Substitutions in a minibinder against an LTXXQ motif family protein

The target was an LTXXQ motif family protein from Cyclobacteriaceae.

Target sequence: MKTKLFALMIFFALPLISNAQQINDEIKLIQSAFGMEKRALLEQYMELPADSGFWPVYEAYETERRGLMKERILIINEYLEKLPNLTEADADRIALKAMKNTASLSGVASKHYKKVKGAIGAINAAKFVQFENYIQSTVLLAITESLPFIGELDN

Starting binder sequence: SLIKFFYEVAKTIFKALIKEMNSLEKSGGSEEEKKKKLKLYQLFEKFFKSFIKALEEFLEEEEKKKKKKKK

All structures and effects on binding described here were inferred by computation, not observed in experiments.

1. The first candidate carried F6W and F47D, and predicted affinity fell sharply. In the starting binder, F6 on helix 1 lay against target I30, I73 and I143, while F47 on helix 2 covered target F34, E37, K38 and L41. The candidate could not be placed reliably on the target. Trading a well-packed ring for a carboxylate near target E37 was a plausible cause, though the larger tryptophan may have contributed. The starting design remained the incumbent.

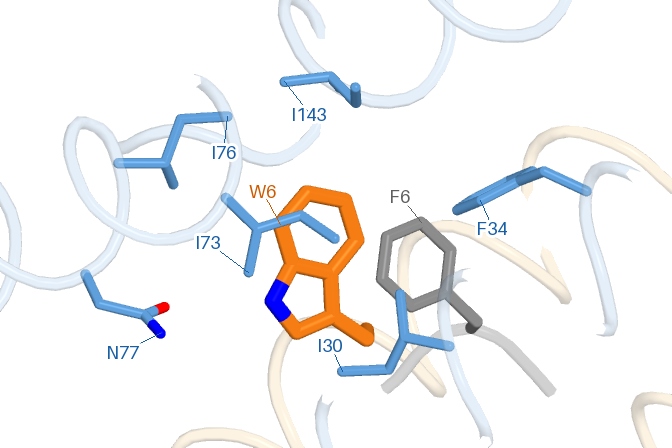
Binder F6W is shown with the old side chain in gray, the new one in orange, and target residues including I30, I73 and I143 in blue. Only one of the repeated predictions is pictured each time, with dashes for its possible hydrogen bonds; the discussion ignores those that don't recur across predictions.

2. With I3F, V9I, L17P and L55M, the modelled interaction got weaker. Binder F3 kept target E26 and I30 and added a backbone hydrogen bond to E26, while I9 reached target S146 as well as A142 and I143. P17 and M55 only grazed the target, like the leucines before them. Contacts shifted elsewhere, with binder I13 losing target T138. Proline may have distorted helix 1 enough to outweigh the local gains.

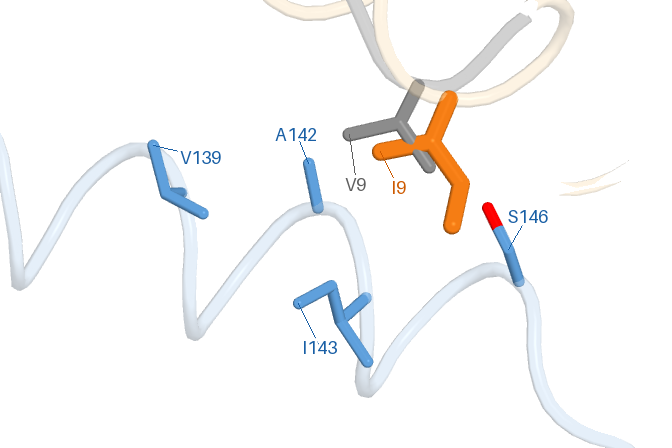
Binder V9I is shown beside target V139, A142, I143 and S146.

3. N22K and F44L together raised predicted affinity, and this candidate became the incumbent. Binder position 22 had no lasting target contact with either side chain. On helix 2, F44 had touched target L41, F131, Y134 and I135. Leucine kept only F131 and Y134, but binder L40 now reached F131 too. The smaller side chain may have let the helix settle better, although its effect was not separated from that of the lysine.

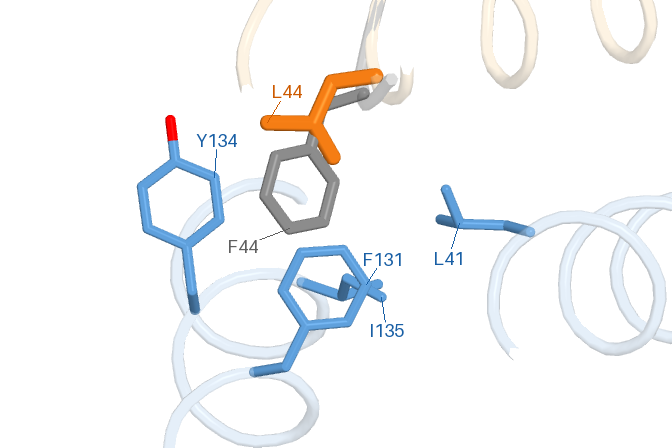
Binder F44L is shown with target L41, F131, Y134 and I135.

4. Combining I3V, E8N, I13V and S50G left predicted affinity essentially unchanged, and the incumbent stayed. Binder V3 added target L29 to E26 and I30. In the other direction, N8 lost target F6, V13 kept target T138 but gave up V139 and A142, and G50 scarcely reached target E37. Binder F51 and L55 gained target I30, and binder E62 no longer sat near the like-charged target E26. Gains and losses may have cancelled.

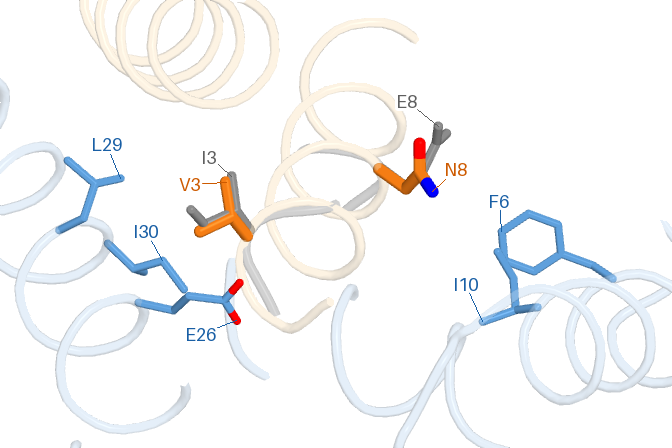
Binder I3V and E8N are shown with target F6, I10, E26, L29 and I30.

5. The substitutions L40I and L55K made the modelled interaction much weaker. Both lay on helix 2, where L40 had rested on target Y45 and F131 and L55 had brushed target I30. No dependable complex emerged. A lysine may have been costly beside that nonpolar surface, or the β-branched isoleucine may have fitted the aromatic pair poorly.

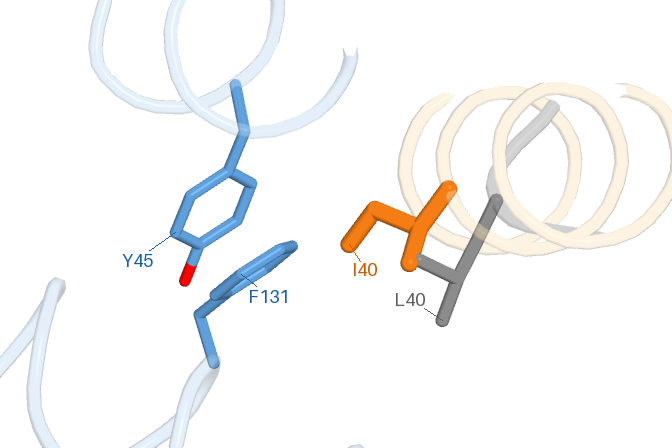
Binder L40I is shown next to target Y45 and F131.

6. E8N on its own made no appreciable difference to predicted affinity and was not kept. The glutamate on helix 1 had leaned on target F6, whereas asparagine found no stable partner. That contact therefore seemed to contribute little.

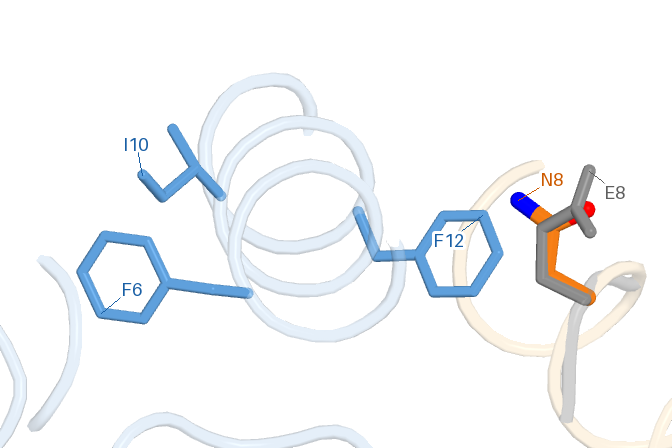
Binder E8N is shown near target F6, I10 and F12.

7. When I3V, F5E, F51R and E62N were combined, predicted affinity decreased steeply. Binder F5 had packed against target I10, L14, I143, S146 and L147, and F51 against target A33 and F34. The new binding geometry was too uncertain to read, but placing charges on these largely hydrophobic patches probably carried a heavy desolvation cost. I3V had appeared harmless in candidate 4, and any relief of repulsion between binder E62 and target E26 was insufficient.

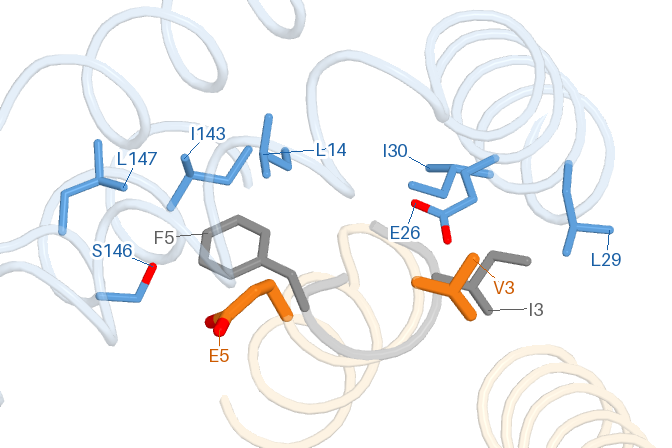
Binder F5E and I3V are shown among target residues including E26, I30, I143 and L147.

8. The next candidate carried L2A, F5M, F6A and L40M, and its modelled interaction was far weaker. Binder A2 retained the backbone hydrogen bond to target E26 but lost I27 and I73. M5 exchanged a broad patch for a glancing contact with target L14, A6 kept only target I30, and M40 let go of target Y45 and F131. The loss of so much hydrophobic packing was the likely explanation, though no single substitution could be blamed.

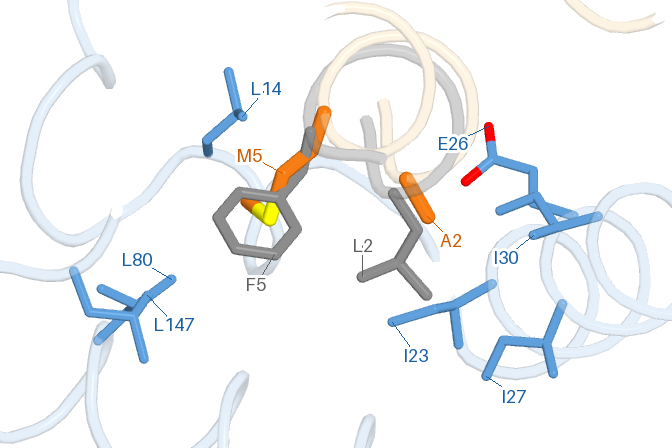
Binder L2A and F5M are shown with target residues including L14, E26, I27 and L147.

9. Pairing E8Q with L55D brought a large fall in predicted affinity. Binder E8 had touched target F6 and L55 had lain just within reach of target I30, but the candidate had no trustworthy placement. Since position 8 had already tolerated an amide, suspicion fell on the aspartate, a poor helix former that would also put a charge beside a nonpolar surface.

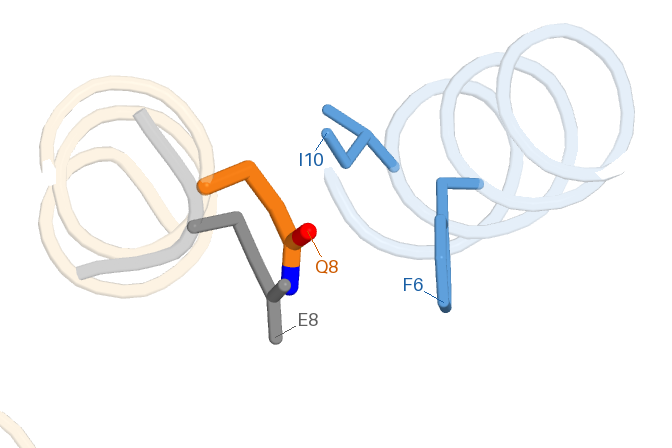
Binder E8Q is shown alongside target F6 and I10.

10. The single substitution I52A increased predicted affinity and was carried into the incumbent. Neither isoleucine nor alanine at this helix 2 position made a persistent target contact, but nearby binder F51 and L55 now packed against target I30. The benefit was presumably indirect. Alanine favors helices, and removing bulk may have let its neighbors sit closer to the target.

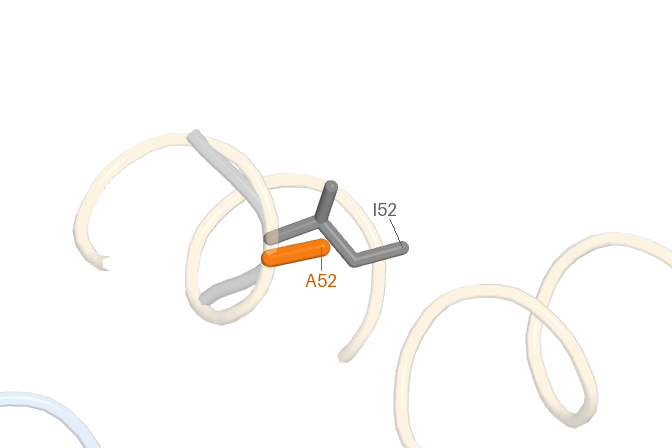
Binder I52A is shown with no target residue near enough to be drawn.

11. With S1M, K4Y, F6W and E8M, predicted affinity decreased. Binder M1 picked up target L14, Y4 moved from target F11 to target F6 and I10, and M8 also met target F6. W6 kept target I30, I73 and I143 while adding M69 and V139. The contacts grew more extensive, so they did not explain the decrease.

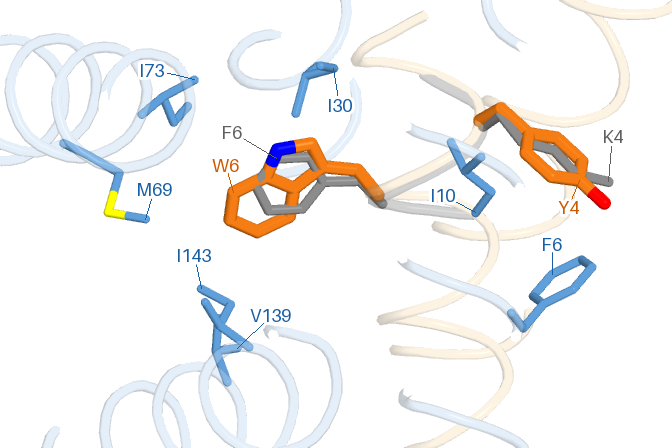
Binder F6W and K4Y are shown with target residues including F6, I10, I30, M69 and I143.

12. E8Q, L43K, L44M and L55Y weakened the modelled interaction greatly. In the incumbent, L43 lay on target L41 and Q44, L44 on target F131 and Y134, and L55 on target I30, while E8 had no regular partner. The candidate did not settle into a credible complex. Introducing a charge, a more flexible chain and a bulky ring along this row of leucines probably spoiled the fit of helix 2.

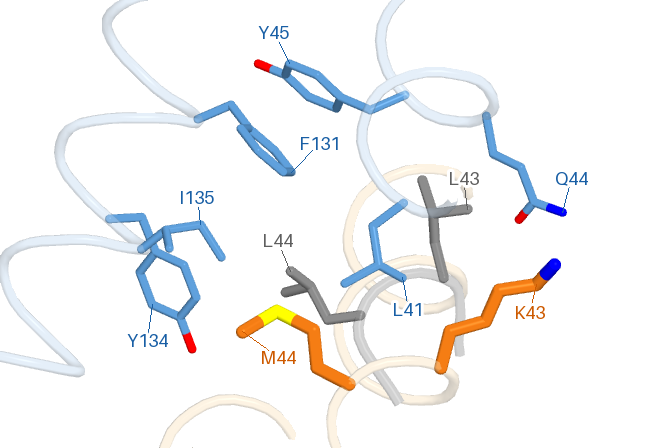
Binder L44M and L43K are shown facing target residues including L41, Q44, F131 and Y134.

13. For S50G alone, predicted affinity held about level, and the incumbent kept its serine. That side chain had rested against target E37, which glycine hardly reached. The contact appeared dispensable.

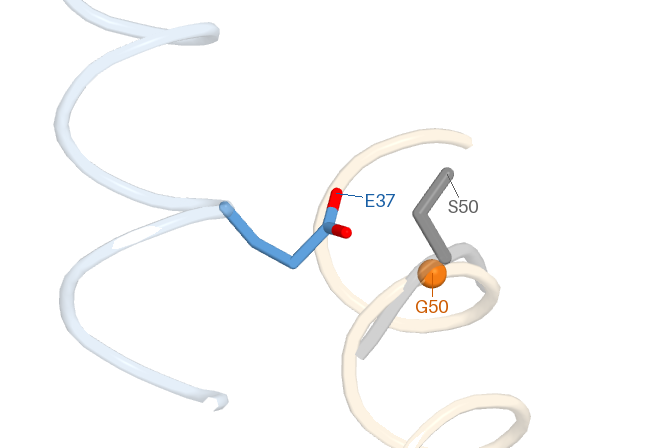
Binder S50G is shown beside target E37.

14. After L17V and F51H, predicted affinity fell a long way. Binder V17 lost the leucine's slight contact with target Y134, and H51 kept target A33 and F34 but lost I30. The smaller, more polar imidazole may have suited this hydrophobic patch poorly, and valine may also have destabilized helix 1. Their shares could not be separated.

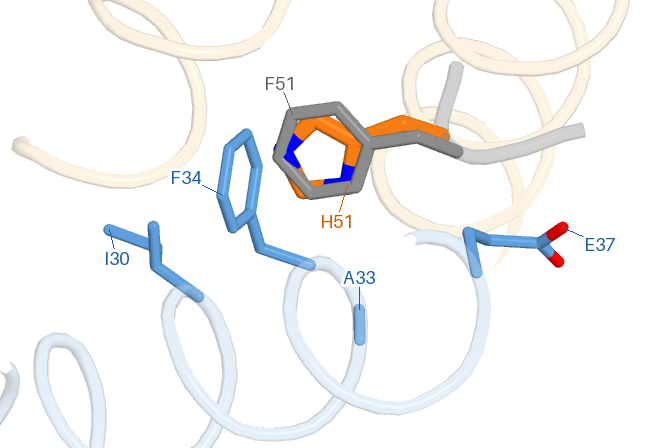
Binder F51H is shown with target I30, A33, F34 and E37.

15. V9R left the modelled interaction about as strong as before and was not adopted. Valine on helix 1 had contacted target A142 and I143, and arginine kept A142 while exchanging I143 for S146. Its aliphatic stem could plausibly supply packing while the charged tip stayed in solvent, as expected at the rim of an interface.

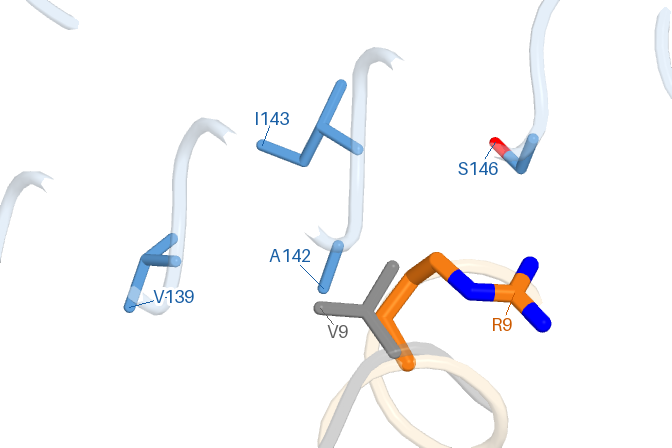
Binder V9R is shown near target V139, A142, I143 and S146.

16. The candidate with F51Y and E57K roughly matched the incumbent in predicted affinity and did not replace it. Binder Y51 stayed on target A33 and F34, and traded packing against target I30 for a hydrogen bond to its backbone. Position 57 remained away from the target, and binder L2 gained target N77. Tyrosine apparently preserved the ring's role, with the hydrogen bond perhaps just repaying the cost of desolvating its hydroxyl.

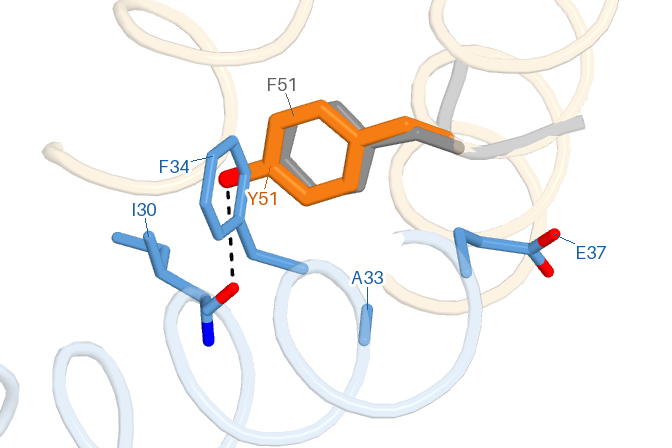
Binder F51Y is shown against target I30, A33, F34 and E37.

17. I3H together with V9Y produced a large decrease in predicted affinity. Binder I3 had covered target E26, L29 and I30, and V9 had met target A142 and I143, but the new contacts could not be assigned reliably. Histidine may have been too polar for position 3. Tyrosine may also have crowded position 9, where its rigid ring could not bend aside as arginine could.

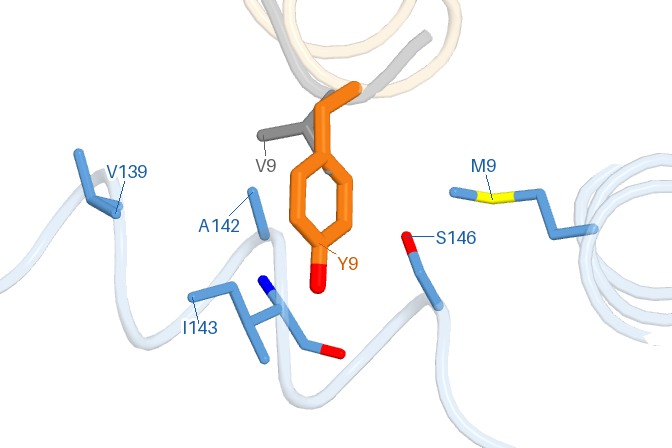
Binder V9Y is shown with target M9, V139, A142, I143 and S146.

18. With S1I as the only substitution, the modelled interaction got weaker. The binder's N-terminal serine had skimmed target P15 and E26, and isoleucine made equally light contact with target Q22 and E26, which explained little. Serine often caps the start of a helix, and losing such a cap would fit both this result and candidate 11, which contained S1M.

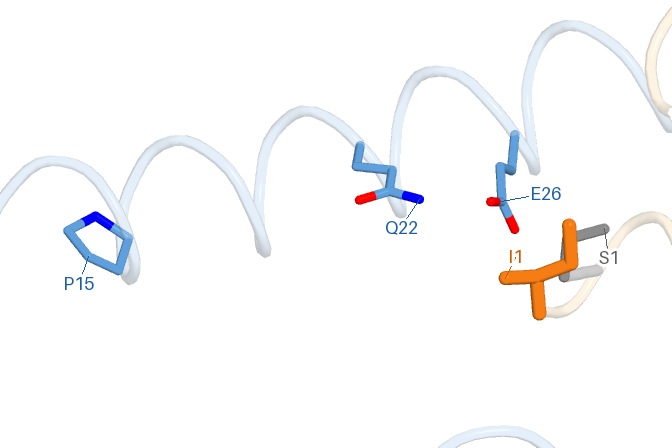
Binder S1I is shown near target P15, Q22 and E26.

19. I3V, L17F, F51Y and A54I made the modelled interaction stronger, and all four entered the incumbent. Binder V3 retained target E26, L29 and I30, and Y51 again hydrogen-bonded to the backbone of target I30. F17 turned a marginal contact with target Y134 into real packing, while I54 did the same at target A33 and also reached E37. Binder L2 traded packing on target E26 for N77, and L55 left target I30. Because I3V and F51Y had each appeared in neutral candidates, the added bulk at 17 and 54 was an attractive explanation, but neither was tested alone.

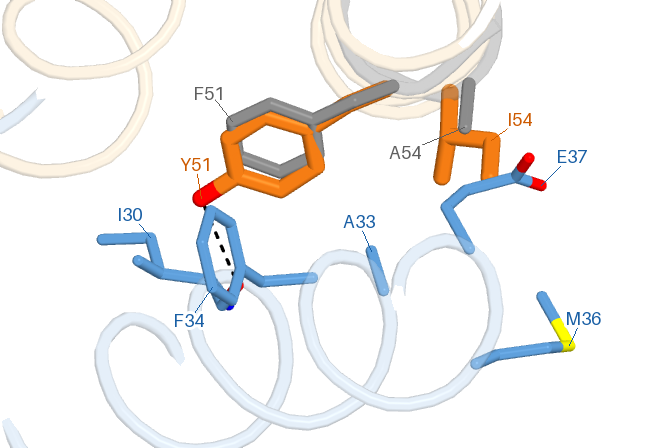
Binder F51Y and A54I are shown with target I30, A33, F34, M36 and E37.

Candidate 19 was the best design overall, with a confidently modelled interface and a predicted affinity far above that of the starting binder. It carried I3V, L17F, N22K, F44L, F51Y, I52A and A54I.

Final binder sequence: SLVKFFYEVAKTIFKAFIKEMKSLEKSGGSEEEKKKKLKLYQLLEKFFKSYAKILEEFLEEEEKKKKKKKK

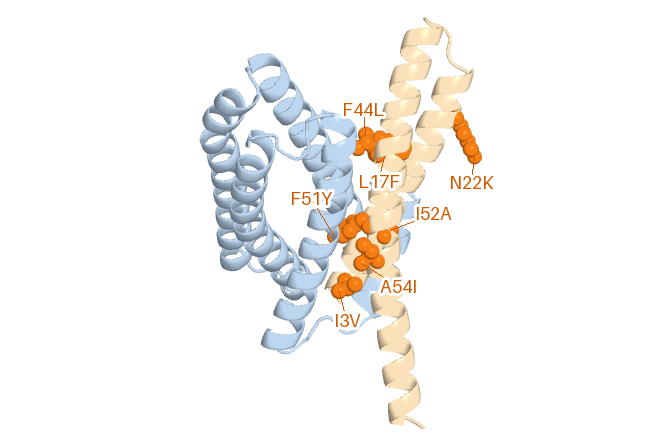
The whole final complex is shown with the target in pale blue, the binder in pale orange, and side chains that differ from the start as orange spheres.

The predictions favored a largely hydrophobic face spread across both binder helices. On helix 1, that meant leucine at 2 and phenylalanines at 5 and 6 to cover target I27, I30, I73, I143 and L147, with a backbone hydrogen bond from L2 to target E26. Valine or isoleucine suited position 3. Further along, binder I13 lay on target T138, V139 and A142, and F17 met target Y134.

On helix 2, the predictions favored leucines at 40, 43 and 44 against target L41, Y45, F131 and Y134, phenylalanine at 47 over target F34 and its neighbors, and phenylalanine or tyrosine at 51 against target A33 and F34. Alanine was preferred to isoleucine at 52, although it did not touch the target. Binder I54, L55 and F58 extended the nonpolar face over target A33 and L29, while positions 8, 9 and 50 each tolerated a change made alone.

The predictions argued against a hydrophobic replacement for binder S1. On the less direct evidence of combined substitutions, they also disfavored charges at binder positions 5, 43, 47, 51 and 55, histidine at 3 or 51, alanine at 2 and 6, and proline within helix 1.